User: Which surface of bacterial ribonuclease H is this minibinder to cover?

Target: MTEARTGTGTGTGTGTGTGTAGADGAKRVTIHTDGACSGNPGPGGWGAILEWDGRSRELKGAEPQTTNNRMELTAAIMALEALRRPCAVDLHTDSQYLRQGITAWIHGWKRNGWKTADKKPVKNVDLWQRLDAAIGRHQVRWHWVRGHAGHDLNERADALAREAIAELRAAARERAAGSSG

Starting binder: EEEEEEEEREARRVLRELGFEEIEDGIFRLKSDKDVILRMVFEDGEWILTVTDKVTGSSTRQAFKENVDALR

The predicted pose of the binder on its target:
């Protein structure tokens, strides 16, 4: 058969379509996430960095009363939900909680209706279910990072989480000062 | 080759820490849930872990990547 590229007609085989090769969710995105909590429970934050096609996007957020495990889950959820189309995702995290859940626990949970042996909801079930749905919209490959020393993007994700906590605290101080004055 | 073998040893160590026991070469069963089976396979230059629930047939796939740079 003739040239596979002849579908462009004699044109310069430019990818003129809006999508590039793999536009149907084949775009690869690298994600780094981290969660942090000041006290457990206590004020917590999360950070995520998404990279694709030489570009970068940073996300962060905070909650006044949460746990480290909830922030680790939230970071992954928010990063995946920020993707507007199905993607091939390489997701990096140092969370042992996520590692244990994704690798081992989640299978039994989905089979058993998200209940423990005592028929009570799995801890953090709201976030685990949301994460499972977000994973299902993409092709996610998990990369478990041992610590974040020497990993620039994991350190940046940690910094984003702490920035979010600091911003939350500053806003709370302003409300308290305005309220008493 | 040597990195491949080191990553394999590290992957096996991690899987035992996560509660898996090896039942055949490269095949693991979760101690707390015997219907959860993990197959470890070397593909395209990296170790791939495929975890399958034997009851439902559902599975997940992940690349093993354990701070290889930090181990140098």
């Amino acid at each position: 058969m003739t040239e596979a590229r002849t579908g462009t007609g004699t044109g310069t085989g430019t990818g003129t379509g809006t999508g590039t090769a793999g536009a149907d969710g084949a775009k690869r995105v690298t994600i780094h996430t981290d969660g942090a909590c000041s006290g457990n429970p206590g004020p917590g934050g999360w950070g995520a960095i998404l990279e694709w096609d030489g570009r970068s996007r940073e996300l962060k957020g905070a909650e006044p009363q949460t746990t480290n495990n909830r922030m680790e889950l939230t970071a992954a959820i928010m990063a995946l939900e920020a993707l507007r189309r199905p993607c091939a995702v390489d997701l990096h995290t140092d969370s042992q909680y996520l590692r244990q859940g994704i690798t081992a626990w989640i299978h039994g949970w989905k089979r058993n209706g998200w209940k423990t042996a005592d028929k009570k909801p799995v801890k953090n079930v709201d976030l685990w279910q949301r994460l499972d749905a977000a994973i299902g919209r993409h092709q996610v490959r998990w990369h478990w990072v041992r610590g974040h020393a020497g990993h620039d993007l994991n350190e940046r994700a940690d910094a984003l989480a702490r920035e979010a906590i600091a911003e939350l605290r500053a806003a709370a101080r302003e409300r308290a000062a305005g309220s008493s004055g | 080759e040597e990195e491949e073998e080191e990553e394999e040893r590290e992957a096996r160590r991690v899987l035992r820490e996560l509660g898996f026991e090896e039942i055949e070469d490269g095949i693991f069963r979760l101690k707390s849930d015997k219907d959860v089976i993990l197959r470890m396979v070397f593909e395209d230059g990296e170790w791939i872990l495929t975890v399958t629930d034997k009851v439902t047939g559902s599975s997940t796939r992940q690349a093993f990547k354990e701070n290889v740079d930090a181990l140098r």

Reply: A helical patch spanning target R99 to R111, and the neighbouring strand from target V140 to R146. All structures and binding effects here are computed, not measured. The starting binder, which has no reliable pose, is the first template, meaning the best design so far. Residues belong to the binder unless marked as the target's.

User: Does F20Y+D53S+E66D make the binder stick better?

Reply: No, predicted binding is worse. Neither version docks reliably, so contacts cannot explain why.

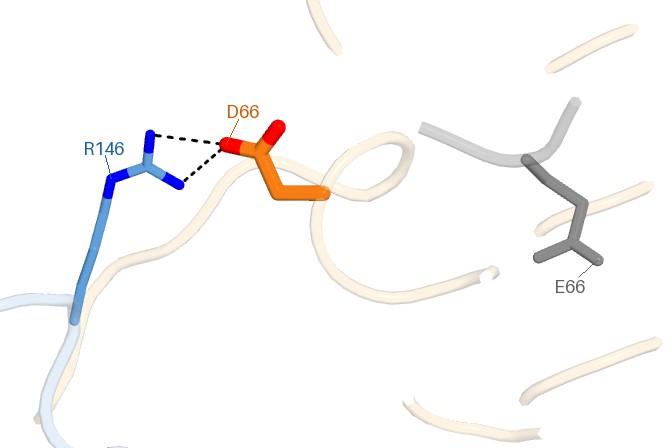
E66D near target R146, with the old binder overlaid on the new pose, the old side chain gray, the new orange and target residues blue. Only one of the repeated predictions is pictured each time, with dashes for its possible hydrogen bonds; the description keeps to bonds found in a majority of the models.

User: Suppose E10A+D33N+V51I+E66H is introduced. What happens?

Reply: Binding is expected to weaken. Three acidic side chains go, and the pose remains uncertain.

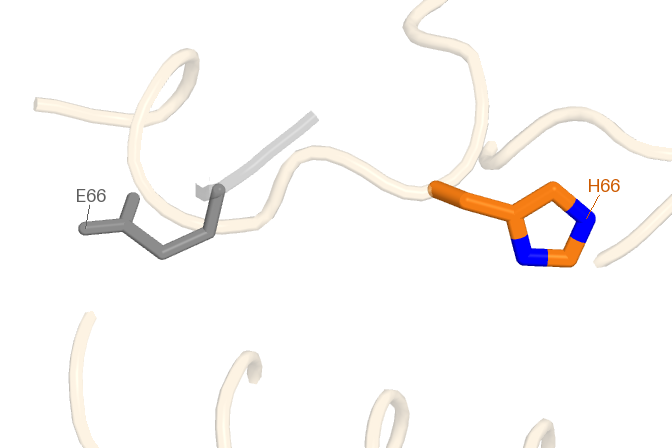
E66H in overlay, with no target residue close enough to draw.

User: Does L18H+D33Q+V51L tighten or loosen the complex?

Reply: It loosens the modelled complex. A helix leucine turns polar, but there is no dependable interface to interpret.

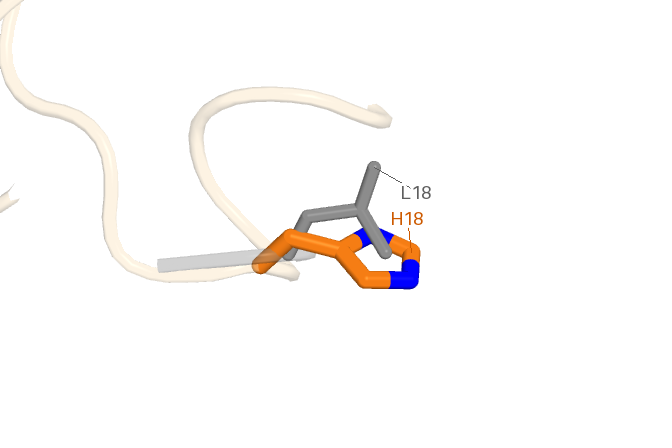
L18H in overlay, with no target residue within drawing range.

User: Evaluate I48Y+F64Y+N67W: better, worse or equivalent?

Reply: A worse predicted binder. These larger aromatics leave its placement unresolved.

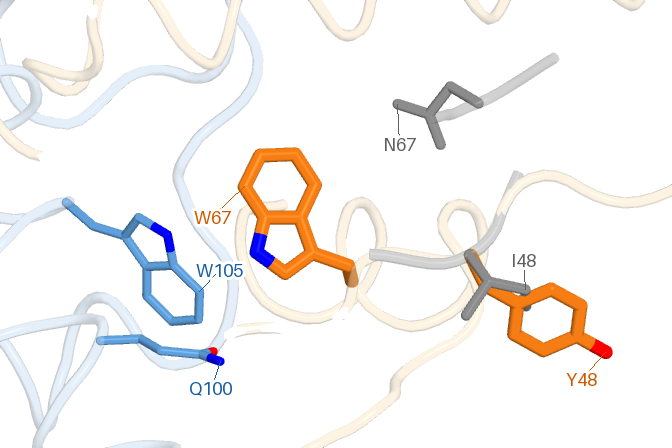
N67W+I48Y in overlay, with target Q100 and W105.

User: F20V+E66Q: keep or toss?

Reply: Toss; computed binding worsens, again without a trustworthy pose. The starting binder remains the template.

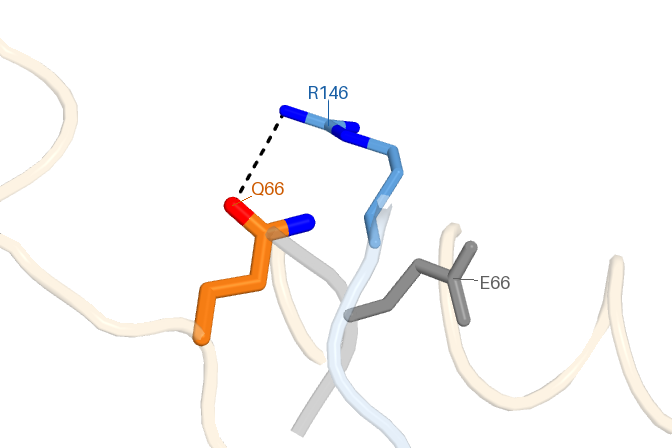
E66Q in overlay, with target R146.

User: Does R61E+K65H+V68P improve binding?

Reply: Yes, predicted binding improves, and this becomes the template. A pose emerges with the binder's fifth strand along the target strand. E61 forms a salt bridge with target R141 and a backbone hydrogen bond with target W142. H65 rests against target H143, while P68 grazes target R146 and H151. Reversing the charge at 61 plausibly turns repulsion into attraction, though the mutations are not separated.

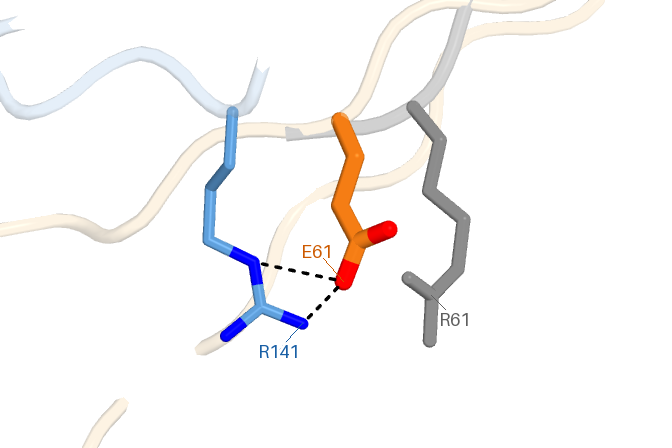
R61E beside target R141.

User: What would happen with L38Y+S58T?

Reply: Predicted binding weakens sharply. L38 and S58 only brush target T103 and H107, respectively, yet the reliable pose disappears. Tyrosine may be too bulky there, but those light contacts explain little.

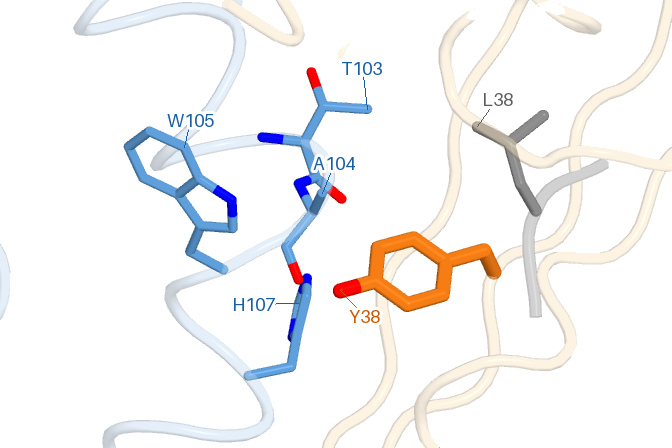
L38Y laid onto the template's pose, with target T103, A104, W105 and H107.

User: Does E61R+P68L tighten or loosen things?

Reply: It loosens the modelled complex. Neither new residue holds a steady contact, so position 61's bonds to target R141 and W142 vanish. The binder shifts, pairing E10 with target R146 but also bringing positive R13 near that arginine.

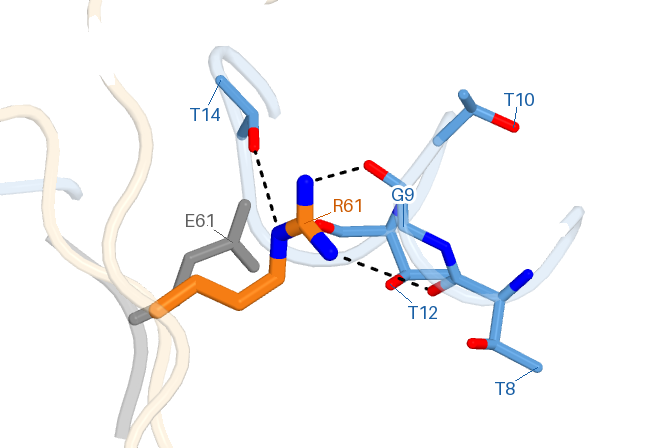
E61R in overlay, with target T8, G9, T10, T12 and T14.

User: Is D44N+A63V better, worse or equivalent?

Reply: A far better predicted binder, and the new template. V63 keeps alanine's backbone hydrogen bond to target W142, adds one to target W144 and nestles against target R141 and H143. H65 also reaches target V145. Branched valine suits strands and probably firms up the pairing. Position 44 makes no steady contact either way, though it could contribute indirectly.

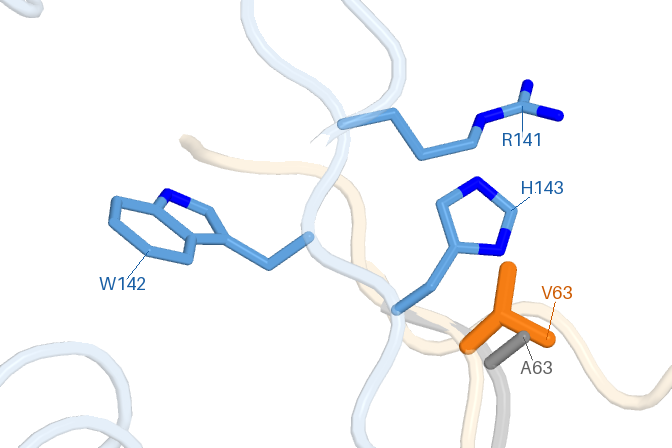
A63V with target R141, W142 and H143.

User: Keep or toss V36S+V51Q+F64E?

Reply: Toss; computed binding is far worse, and the pose becomes uncertain. In the template, both valines touch target H107, and F64 lies against target R99 and W144. Polar replacements presumably undo this hydrophobic packing.

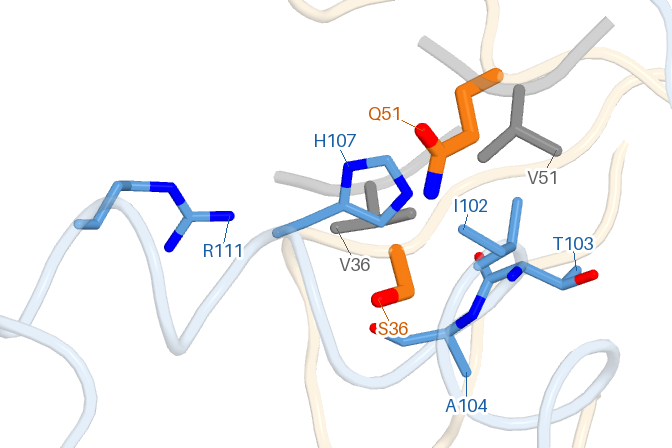
V51Q+V36S laid onto the template's pose, with target I102, T103, A104, H107 and R111.

User: Does E61D+Q62T help the binder stick?

Reply: No, predicted binding is far worse. D61 retains the salt bridge and backbone bond but no longer lies snugly against target R141. T62 still touches target W142 and W144 but loses glutamine's hydrogen bonds to target T103 and W144. The bridge from E66 to target R99 also goes. Both replacements are shorter, suggesting that reach matters.

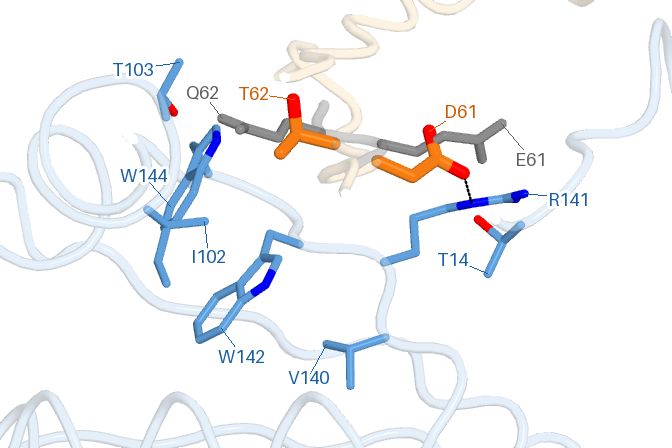
Q62T+E61D with target residues including T103, R141, W142 and W144.

User: Suppose the binder takes E61R+P68V. What follows?

Reply: Binding is expected to weaken greatly. R61 merely skims the target strand, without glutamate's salt bridge or backbone bond, and V68 loses proline's contact with target H151. D53, V63 and F64 shed contacts too. Both designs restoring R61 fare worse, consistent with repulsion from target R141, although both also replace P68.

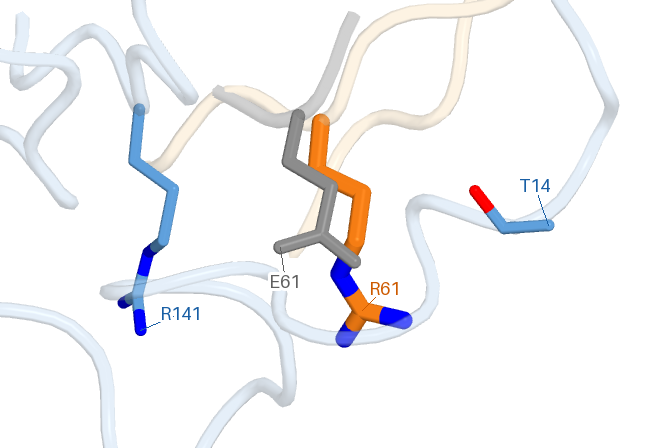
E61R with target T14 and R141.

User: Is the complex tighter or looser with E10P+L18Y+F64R?

Reply: Far looser in the model, with no credible pose. In the template, E10 pairs with target R146, L18 meets target Q100 and T103, and F64 covers target R99 and W144. Proline may disrupt the helix, tyrosine may crowd, and arginine may repel target R99; any could be responsible.

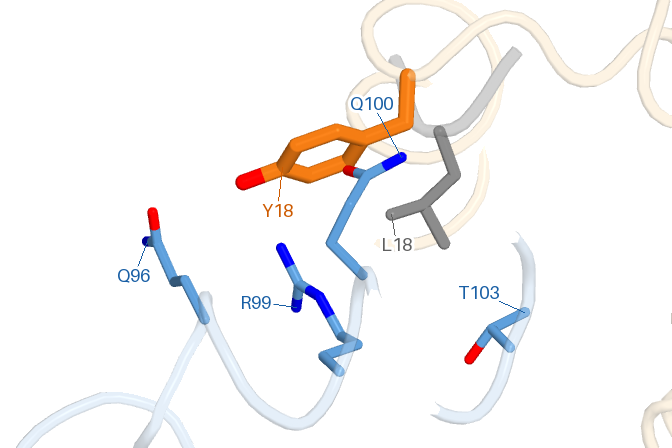
L18Y laid onto the template's pose, with target Q96, R99, Q100 and T103.

User: How does V14I+F20Y+E66M+A70S rate?

Reply: A better predicted binder, and the new template. I14 preserves valine's contact with target R99. Y20 stays against target T103, adding a hydrogen bond to its backbone that phenylalanine's ring cannot offer. M66 only grazes target R146, giving up salt bridges to target R99 and R146, and position 70 still lacks a steady partner. Some packing on target T103 and H107 also disappears, so contacts only partly explain the gain.

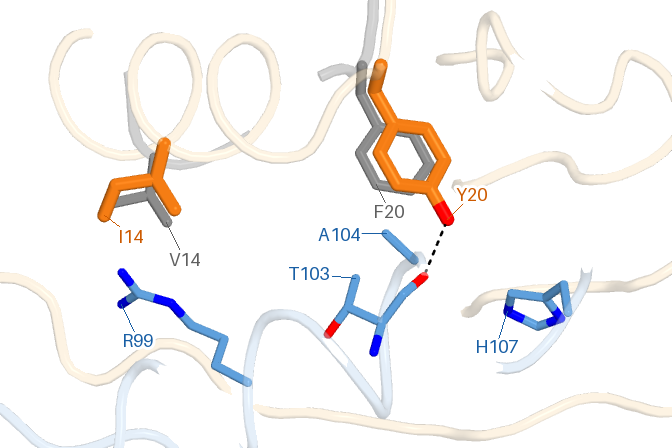
F20Y+V14I with target R99, T103, A104 and H107.

User: V55I+L71N: keep or toss?

Reply: Either; predicted binding is about the same, so the template stays. I55 leans on target R111 as valine does. N71 gains only glancing contact with target H148 through H151, where leucine has no steady partner.

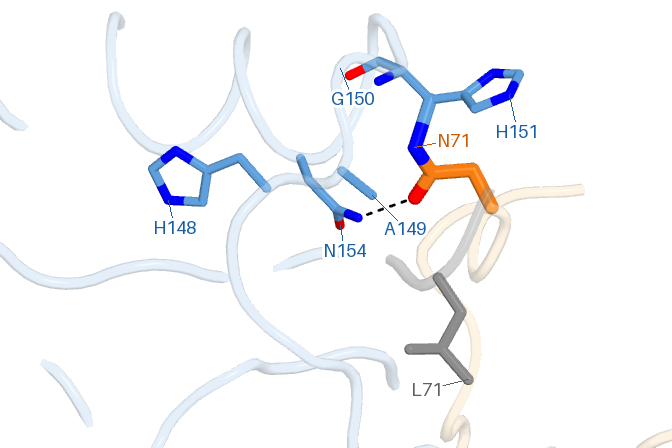
L71N in overlay, with target H148, A149, G150, H151 and N154.

User: Does A11I+V55I make it stick better?

Reply: Yes, computed binding improves, making this the template. Position 55 still meets target R111, and position 11 has no steady contact before or after. Elsewhere, V51 regains target H107, and M66 settles against target W144 and V145. Since V55I brings no gain alongside L71N, I11 may help by adjusting the binder's own packing, though neither mutation is tested alone.

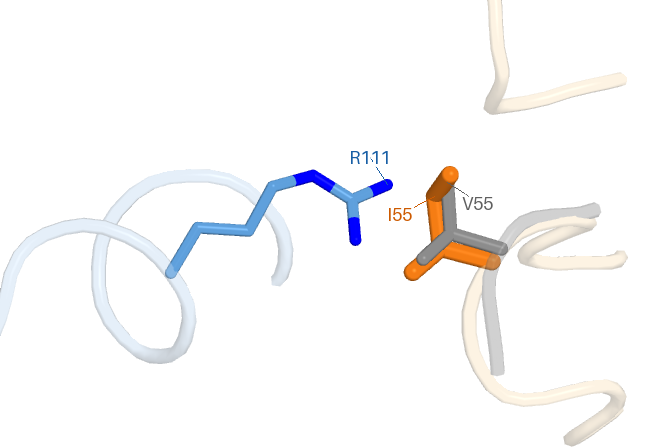
V55I beside target R111.

User: Suppose F64L+H65Y goes in. What happens?

Reply: Predicted binding weakens. L64 keeps target W144 but loses target R99. Y65 preserves histidine's hydrogen bonds but loses its close packing with target W144. I14, V51 and V63 also lose contacts. Leucine may be too small to span phenylalanine's site, though tyrosine may share the blame.

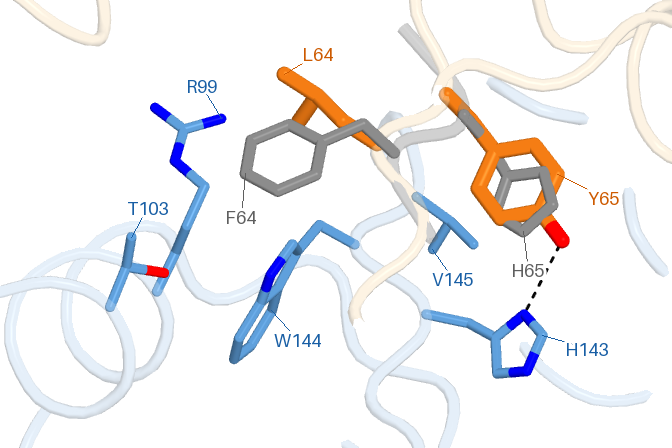
H65Y+F64L with target R99, T103, H143, W144 and V145.

User: Which design is best overall?

Reply: The one carrying A11I+V14I+F20Y+D44N+V55I+R61E+A63V+K65H+E66M+V68P+A70S. It is predicted to bind far better than the start, with a confidently modelled interface.

Its sequence: EEEEEEEEREIRRILRELGYEEIEDGIFRLKSDKDVILRMVFENGEWILTVTDKITGSSTEQVFHMNPDSLR

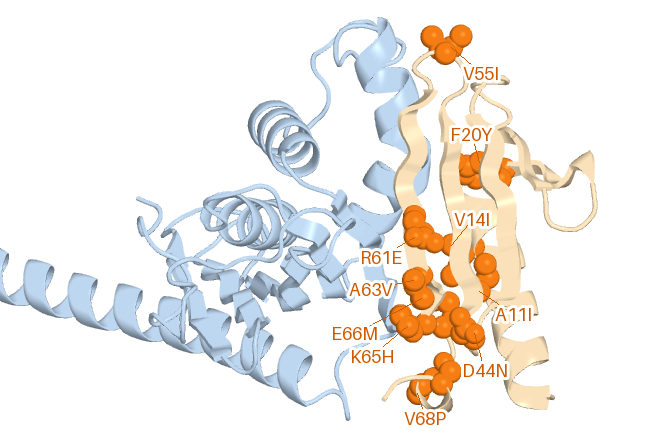
The whole final complex, with the target pale blue, the binder pale orange and side chains that differ from the start as orange spheres.

User: What does this target want from a binder?

Reply: The predictions favor a strand that pairs with the backbone of target W142 and W144. It carries a long acid at 61 for target R141, glutamine at 62 to hydrogen-bond target T103 and W144, branched valine at 63, phenylalanine at 64 across target R99 and W144, and histidine at 65 against target H143.

Over the helical patch, they favor hydrophobic I14, L18, L30, V36, V51 and I55, with Y20 bonding to the backbone of target T103. Acids meet the flanking arginines: D33 and D53 for target R111, and E10 for target R146.

Judging from combined mutations, they disfavor arginine at 61, shorter side chains at 61 and 62, charged or smaller residues at 64, polar ones at 36 and 51, and possibly extra bulk at 38 or proline within the helix.